# Questions at the Interface: A Nanobody Against Ribosomal Protein uL23

The target is the large ribosomal subunit protein uL23 from Polaromonas sp.

Target sequence: MSAVNSKTKFDEGRLMQVLVAPIVSEKATMIADKTNAVTFKVLQDATKFEIKAAVQLMFKVDVQSVAVLNIKGKTKRFGKSVGRRDNIRKAYVTLKPGQELNLGGESA

Starting nanobody, numbered sequentially along its chain: QVQLVETGGGSVQAGDSLTLSCAASERLSNLLVLGWYRQVPGKEREPVAALYVRVDKPNYADSVEGRFTISRDNAKNTMYLRMSSLKPEDTAVYYCAAVKLSSSGYLNLYWGQGTQVTVSS

The predicted pose of the binder on its target:
Amino acid sequence: MSAVNSKTKFDEGRLMQVLVAPIVSEKATMIADKTNAVTFKVLQDATKFEIKAAVQLMFKVDVQSVAVLNIKGKTKRFGKSVGRRDNIRKAYVTLKPGQELNLGGESA
Amino acid sequence: QVQLVETGGGSVQAGDSLTLSCAASERLSNLLVLGWYRQVPGKEREPVAALYVRVDKPNYADSVEGRFTISRDNAKNTMYLRMSSLKPEDTAVYYCAAVKLSSSGYLNLYWGQGTQVTVSS
């Protein structure tokens, strides 16, 4: 075993960068009201696991699930599309409904 | 209901600086994310800067990193976007936004009315 004390991939600096910004279109607002989900623009190489950890770290909430979606940008010049990475990566993060009120970071 | 009111928009020339302000109707510490977004007619509103309140960490869109700074004054319930080295491509309506966790554990999103920023060559 050659790993030292950094077996975990979770660097707090990395996690703080994963959530680029909430996506705050009218559609994202309607989804959040109906499905207890929040939508974020995230780093293009962010994994679902990193996204879940970032939300729990930055908001002190419990996350139920994460779904990701890659969206091509507005570039329409089909001689030069970005083939392996989309321009926008979105995450739909479903929070556990909080009758326990996970505000402030306590979960019990 | 969180009310957000932007001020500070206007017309400037390329290379100028401009600072936007956004007053909130409640304490900023009650909010999870403070954000600035912009919209060009015919396009979707895009994020410019976000401040994650509980960890006090700003993030910026690539197109503005190094030029724009989000900040806040908790005593005044006001967030700011300082924009420097402005370019014509920064011309847009700028909106402040906030994400709040409701008492039932849902995330709610609130918008300001928008303020126009125009950058001429």

Structures and binding outcomes here are all computed from models; none has been tested by experiment.

## The first two loops against the target's nonpolar face

**Is binding impaired by p.Ser29Phe + p.Ala50Pro + p.Ser104Arg?**

In the starting design, the binder's Ser29 (CDR1) has no steady contact, Ala50 (CDR2) packs against target Ala21, and Ser104 (CDR3) only grazes target Pro97 and Gly98. Not at all; binding is predicted to be enhanced, and this variant becomes the baseline. Pro50 keeps its hold on Ala21, Phe29 brushes Leu103, Arg104 brushes Gln99, and the binder's Ala97 now packs on Val24. Proline's stiffness may help at position 50, but the three edits arrive together, so none can be credited alone.

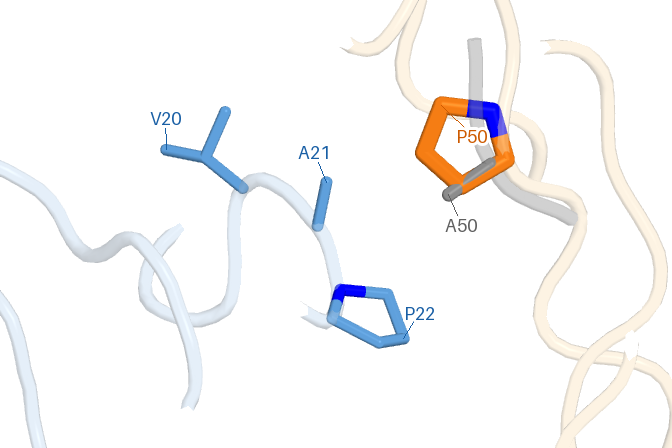
Close-up of p.Ala50Pro near target Val20, Ala21 and Pro22, with the old side chain in gray, the new one in orange and the target's residues in blue. Each close-up shows one of several predicted models, with close polar atoms joined by dashes; a bond that most other predictions lack is treated as absent in the text.

**With respect to the target, would you kindly let me know whether the p.Tyr52Phe + p.Asn59Met + p.Ser102Met variant is predicted to be an improvement on the baseline?**

Tyr52 and Asn59, both in CDR2, each use a side chain to hydrogen-bond the backbone of target Leu19. Tyr52 also packs on Leu19, Met58 and Phe59, while Ser102 in CDR3 touches nothing steadily. No, it is predicted to be a large step backward, and the baseline stays. The model gives no trustworthy placement for the new side chains. Phenylalanine and methionine both lack the polar groups behind those two hydrogen bonds, which may be the cost, though the edits are not separated.

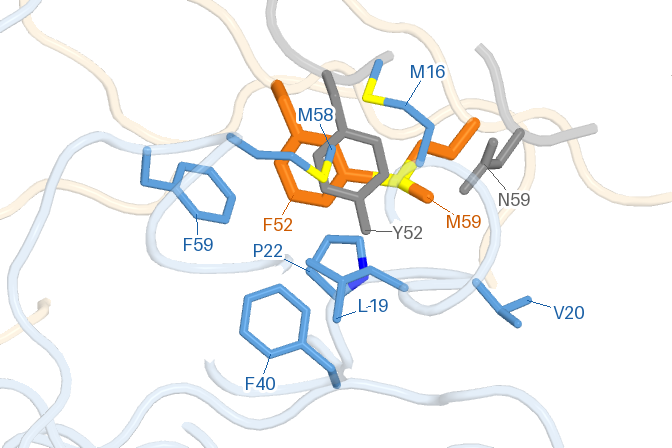
Close-up of p.Tyr52Phe and p.Asn59Met, with target Leu19, Met58 and Phe59 among the residues drawn.

**Good or bad for binding: p.Asn30Glu + p.Tyr52Lys + p.Ser102Thr?**

Asn30 (CDR1) grazes target Leu103, Tyr52 makes the contacts just described, and Ser102 is idle. Bad, by a large predicted margin; the baseline is unchanged. Again the modeled interface is too uncertain to read new contacts from. Lysine has no aromatic ring to lay against Met58 and Phe59, a plausible part of the loss, but the other two edits may contribute.

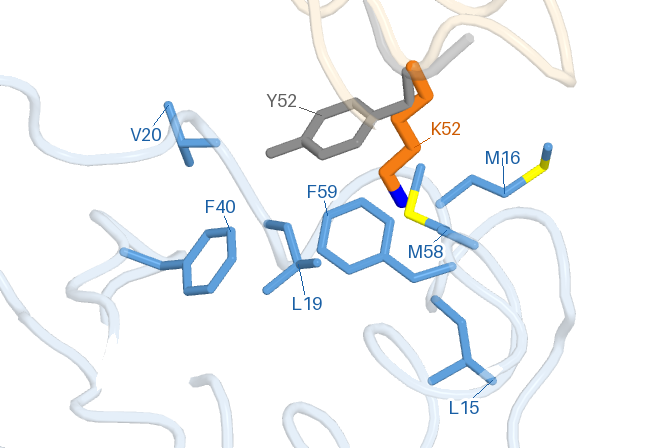
Close-up of p.Tyr52Lys, the variant laid onto the earlier design's position, with target Leu19, Phe40, Met58 and Phe59 among the residues drawn.

## Along the third loop

**Would one anticipate the p.Lys100Ala variant to bind the target less well than the baseline?**

Lys100, in CDR3, has no steady contact with the target. No; better binding is predicted, and the edit is carried forward. Ala100 touches nothing either, so the benefit is not explained by direct contact. Elsewhere, the binder's Leu107 gains packing on target Ala32, Asn36 and Ala37, while Tyr37 loses Val24, Val55 loses Met16, and the binder's Leu101 loses the target's Leu101. A slightly resettled loop is one possible reading.

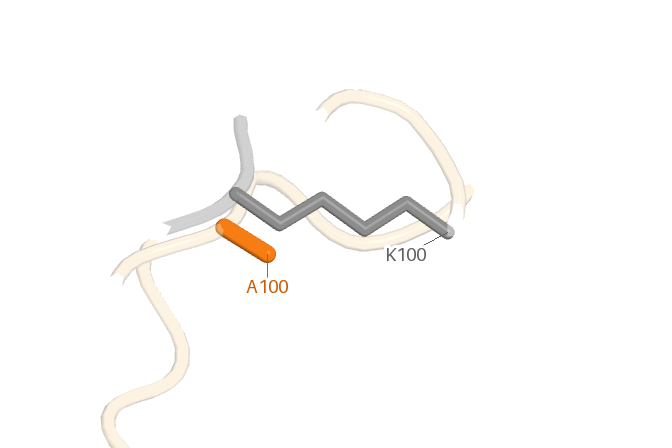
Close-up of p.Lys100Ala, where no target residue is close enough to be drawn.

**What happens to binding if we go with p.Val99Leu + p.Arg104Gln + p.Gly105Leu?**

All three sit in CDR3. Val99 packs on target Pro22, Arg104 grazes Gly98 and Leu101, and Gly105 grazes Gly98 and Glu100. Nothing much; predicted binding is roughly unchanged, and the baseline stays. Leu99 now packs on Val38 and Phe59, Leu105 packs on Gly98 and Leu101, and Gln104 grazes what arginine did. The binder's Tyr37 and Arg45 also gain packing on Val24. The extra nonpolar contact brings no predicted net gain, and the contacts do not say why.

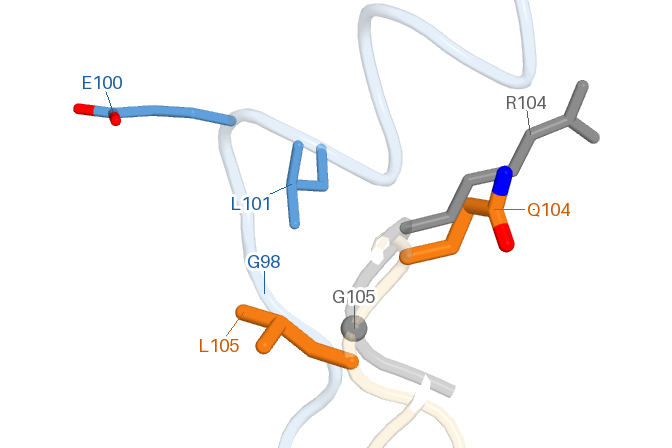
Close-up of p.Arg104Gln and p.Gly105Leu near target Gly98, Glu100 and Leu101.

## The edge of CDR2 and the end of CDR3

**Would it be possible to tell me how binding shifts, if at all, with the p.Pro58Thr variant of this binder?**

Pro58, in CDR2, makes no steady contact with the target. Binding is predicted to shift upward, and the variant becomes the baseline. Thr58 makes no contact of its own. Its neighbor Asn59, however, now hydrogen-bonds the backbone of target Met16 instead of Val20, and Tyr37 packs on Val24, while Leu109 gives up Val24. The effect is probably indirect, perhaps through the shape of the loop once proline's rigidity is gone.

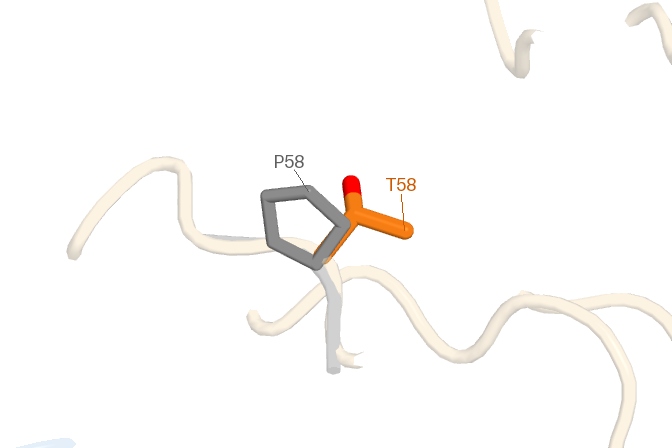
Close-up of p.Pro58Thr, where no target residue is close enough to be drawn.

**Is binding impaired by p.Leu107Ala?**

Leu107, in CDR3, packs on target Ala32, Asn36, Ala37, Val38 and Leu95, and its backbone hydrogen-bonds Asn36. No, binding is predicted to be preserved, though not improved, so the baseline stays. Ala107 keeps the backbone hydrogen bond but loses all that side-chain packing. The leucine's bulk therefore seems to matter less than its many contacts suggest.

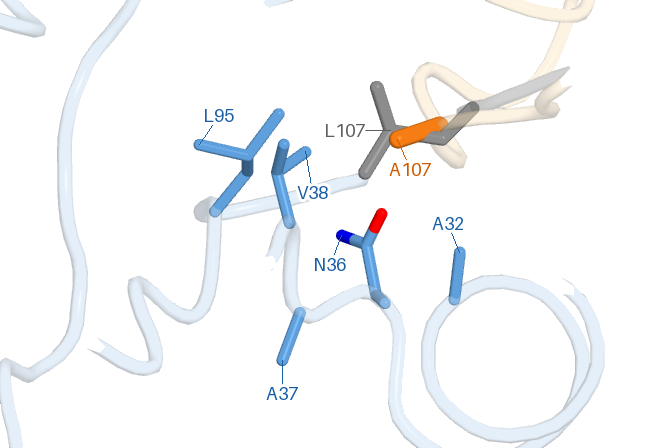
Close-up of p.Leu107Ala near target Ala32, Asn36, Ala37, Val38 and Leu95.

**With respect to the target, is the p.Leu109Thr variant predicted to be an improvement on the baseline?**

Leu109, near the end of CDR3, packs on target Ala28 and Thr29. No, a large step backward is predicted, and the edit is dropped. Thr109 merely grazes Val24 and Thr29. Nearby, Tyr37 loses Pro22, and Trp111 loses Ser25 and Glu26. Threonine is smaller and more polar than leucine, so it probably fills this nonpolar spot poorly.

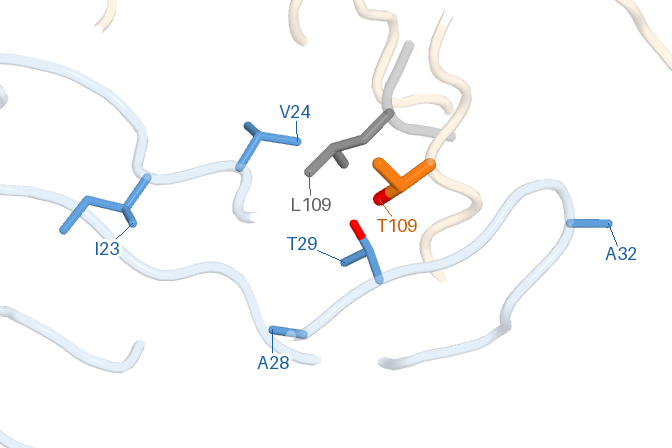
Close-up of p.Leu109Thr near target Ile23, Val24, Ala28, Thr29 and Ala32.

## Moving between CDR2 and CDR3

**Good or bad for binding: p.Arg54Lys?**

Arg54, in CDR2, hydrogen-bonds the backbone of target Phe59 through its side chain and packs on Lys60. Neither good nor bad, by prediction; the baseline stays. Lys54 loses the hydrogen bond but packs on both Phe59 and Lys60, and Tyr52 gains Phe40. The added packing may offset the lost bond.

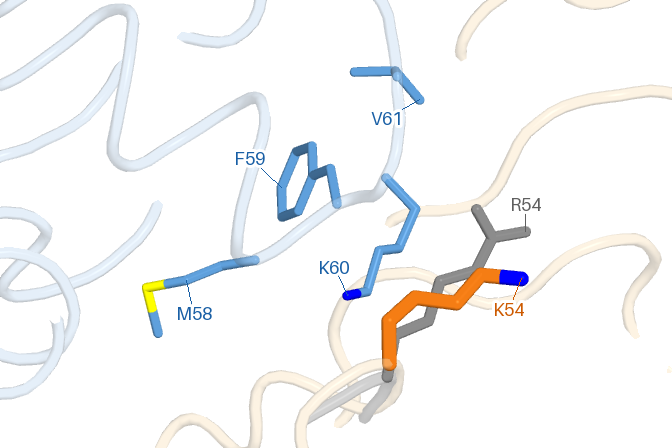
Close-up of p.Arg54Lys near target Met58, Phe59, Lys60 and Val61.

**Would one anticipate the p.Pro50Ala + p.Thr58Pro + p.Arg104Ser variant to bind less well than the baseline?**

Pro50 packs on target Ala21, Thr58 has no steady contact, and Arg104 grazes Gly98 and Leu101. Yes, weaker binding is predicted, so the baseline holds. Ala50 still packs on Ala21, Pro58 still touches nothing, and Ser104 grazes Gly98 alone. Such small changes hardly explain the drop. The return of proline at 58 fits the earlier gain from removing it, but this variant cannot isolate its effect.

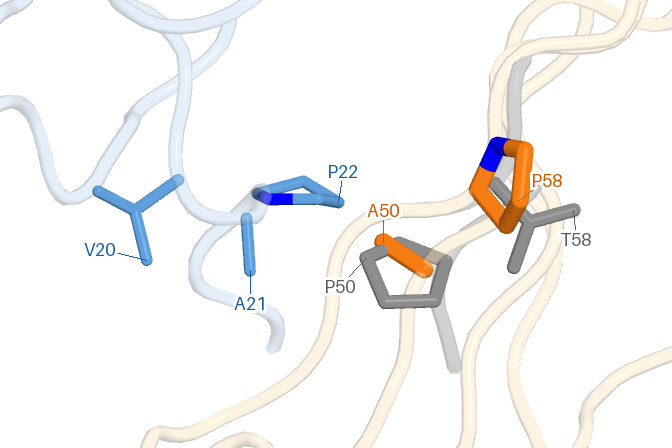
Close-up of p.Pro50Ala and p.Thr58Pro near target Val20, Ala21 and Pro22.

**What happens to binding if we go with p.Arg104Thr?**

Arg104 grazes target Gly98 and Leu101 from CDR3. Nothing really; predicted binding is about the same, and the baseline remains. Thr104 makes equally light contact with Gly98, Gln99 and Glu100. With so little touching on either side of the swap, the position appears tolerant.

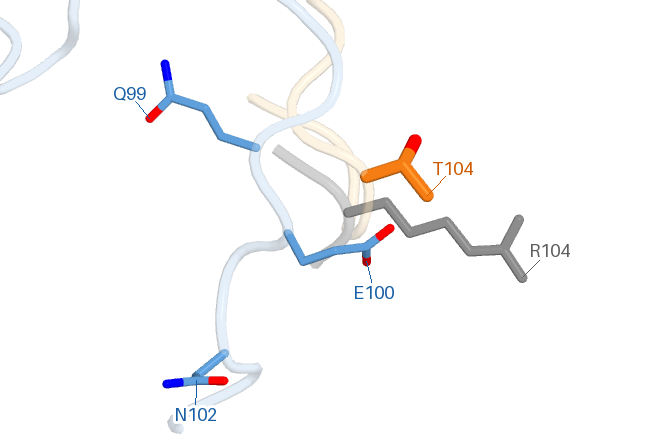
Close-up of p.Arg104Thr near target Gln99, Glu100 and Asn102.

**How does binding shift, if at all, with the p.Leu107Arg variant?**

Leu107 packs on target Ala32, Asn36, Ala37, Val38 and Leu95, with its backbone bonded to Asn36. Binding is predicted to shift downward, and the baseline stays. Yet Arg107 gains a salt bridge with Asp33 and side-chain hydrogen bonds to the backbones of Thr29 and Ala37, keeping the backbone bond and the packing on Ala32 and Val38. Placing a charge in largely nonpolar surroundings may cost more than these polar contacts repay.

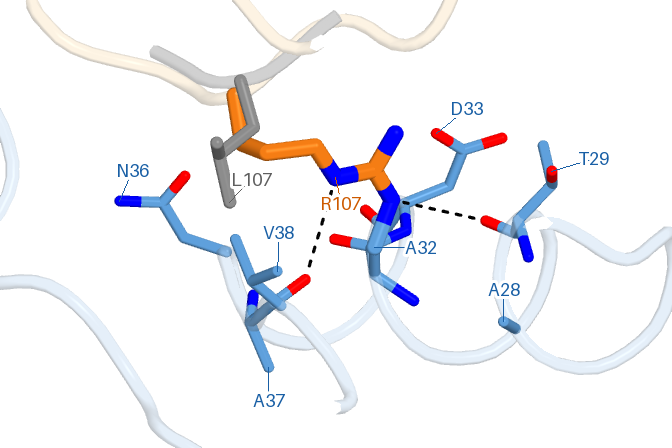
Close-up of p.Leu107Arg, with target Thr29, Ala32, Asp33, Ala37 and Val38 among the residues drawn.

**Is binding impaired by p.Arg54Met + p.Arg104Asn + p.Gly105Leu?**

Arg54 bonds the backbone of target Phe59 and packs on Lys60; Arg104 grazes Gly98 and Leu101; Gly105 grazes Asn36 and Leu101. Yes, it is predicted to be severely impaired, and the baseline stays. The modeled placement is too uncertain to supply new contacts or a reason. Nor can the loss be pinned on one edit.

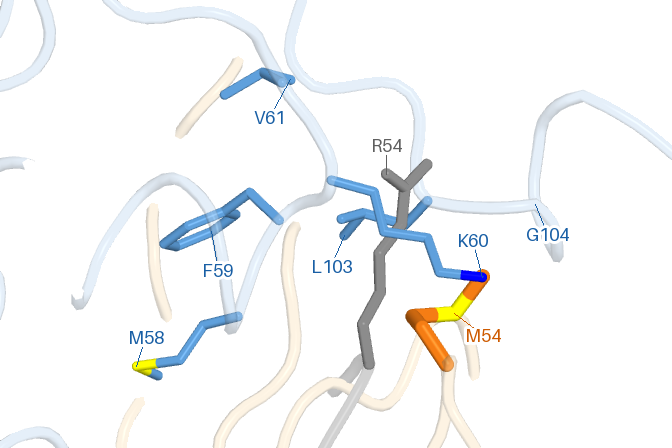
Close-up of p.Arg54Met, with target Phe59, Lys60 and Leu103 among the residues drawn.

## Testing the nonpolar contacts again

**Is the p.Leu109Phe variant predicted to be an improvement on the baseline?**

Leu109 packs on target Ala28 and Thr29. No, the prediction is a large step backward, so leucine stays. Phe109 packs on Val24 instead. Tyr37 loses Pro22, Ala97 loses Val24, and Arg54 loses its bond to Phe59. New packing by the binder's Leu32 and Leu101 on the target's Leu101, and by the binder's Leu101 on Gln99, does not make up for it. The larger aromatic ring probably fits poorly here.

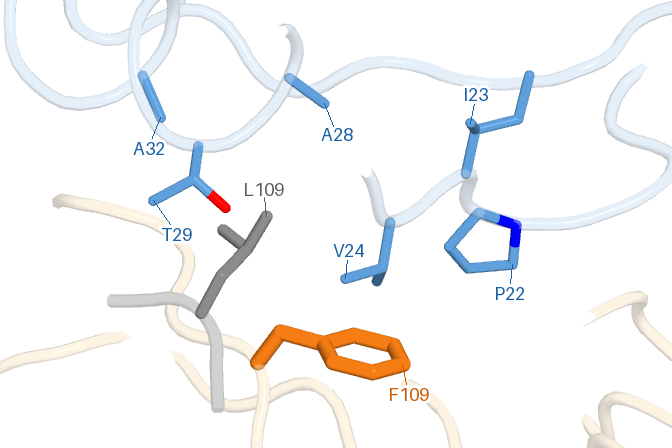
Close-up of p.Leu109Phe, with target Pro22, Val24, Ala28 and Thr29 among the residues drawn.

**Good or bad for binding: p.Pro50Ala + p.Thr58Pro + p.Ser102Asp?**

Pro50 packs on target Ala21, while Thr58 and Ser102 have no steady contact. Bad, according to the prediction; the baseline is kept. Ala50 only grazes Val20, Ala21 and Pro22, Pro58 and Asp102 touch nothing, and Asn59 loses its bond to the Met16 backbone. Weaker contact around CDR2 may contribute, but the edits' shares remain unknown.

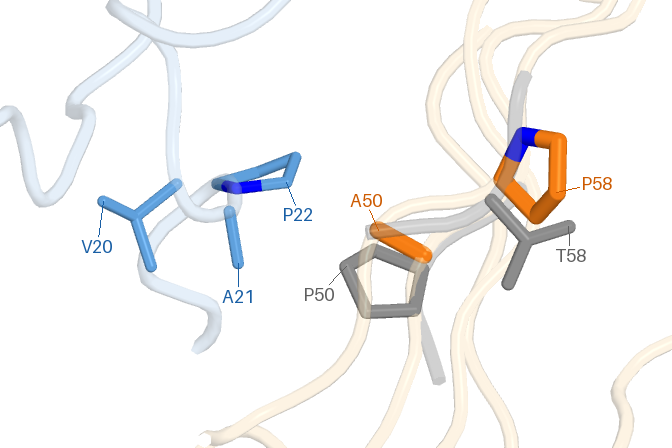
Close-up of p.Pro50Ala and p.Thr58Pro near target Val20, Ala21 and Pro22.

**Would one anticipate the p.Pro50Asp variant to bind less well than the baseline?**

Pro50 packs on target Ala21. Yes, much weaker binding is predicted, and proline stays. Asp50 only grazes Val20, Ala21 and Pro22. Tyr37 loses Pro22, and the side-chain bonds from Arg54 to Phe59 and from Asn59 to Met16 disappear, while the binder's Leu101 gains the target's Leu101. A negative charge facing this nonpolar patch is a likely cause.

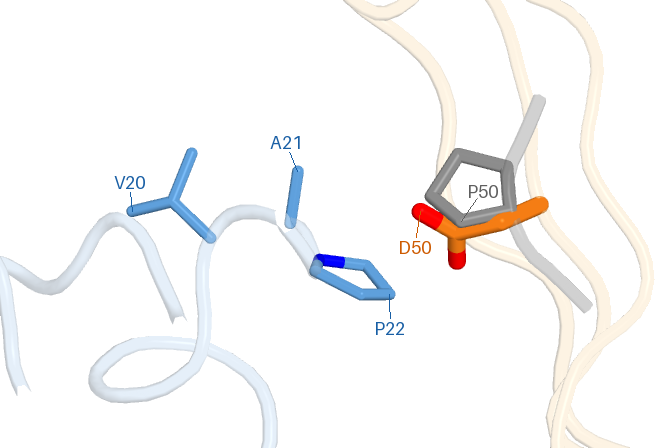
Close-up of p.Pro50Asp near target Val20, Ala21 and Pro22.

**What happens to binding if we go with p.Tyr52Trp + p.Arg54Gln + p.Val99Ile?**

Tyr52 bonds the Leu19 backbone and packs on target Leu19, Pro22, Met58 and Phe59. Arg54 bonds the Phe59 backbone and packs on Lys60, and Val99 packs on Pro22. Binding is predicted to get weaker, and the baseline stays. Trp52 adds packing on Ala21 and Phe40, and Gln54 packs on Phe59, Lys60 and Leu103, but both side-chain hydrogen bonds vanish. Ile99 keeps Pro22. Losing the polar contacts may outweigh the wider packing, though the edits are not isolated.

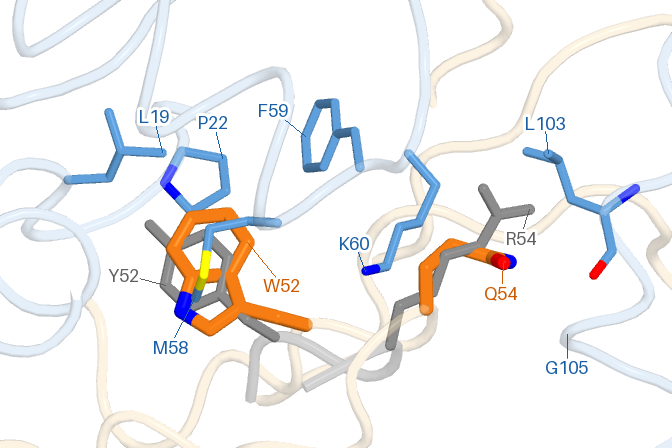
Close-up of p.Tyr52Trp and p.Arg54Gln, with target Leu19, Met58, Phe59, Lys60 and Leu103 among the residues drawn.

## The design that comes out ahead

The best design overall is the p.Pro58Thr variant, which also carries p.Ser29Phe, p.Ala50Pro, p.Ser104Arg and p.Lys100Ala. Its predicted gain over the starting design is large.

Final sequence: QVQLVETGGGSVQAGDSLTLSCAASERLFNLLVLGWYRQVPGKEREPVAPLYVRVDKTNYADSVEGRFTISRDNAKNTMYLRMSSLKPEDTAVYYCAAVALSSRGYLNLYWGQGTQVTVSS

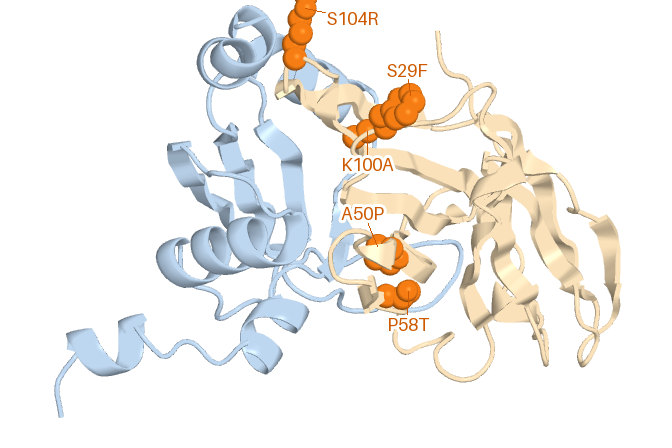
The whole final complex, with the target in pale blue, the binder in pale orange and the side chains that differ from the start as orange spheres.

## What this target wants from a binder

The predictions favor a mostly nonpolar binder surface with a few well-placed polar groups. At position 109, leucine is the clearest need: both the smaller, polar threonine and the larger phenylalanine are predicted to fail badly. At 50, a compact nonpolar residue suits target Ala21, and aspartate is to be avoided; proline's edge over alanine is seen only in combined edits.

At 52, tyrosine offers both an aromatic face for Met58 and Phe59 and a hydrogen bond to Leu19. Every replacement tried does worse, though always alongside other edits. Asn59 seems worth keeping for its backbone bonds, with the same doubt. Position 54 accepts arginine or lysine; methionine and glutamine appear only in weaker combinations.

Position 107 tolerates leucine or alanine, but arginine is disfavored despite its salt bridge. Position 104 is forgiving. Finally, residues without contacts still count: alanine at 100 and threonine at 58 are each predicted to help, for reasons the contacts only hint at.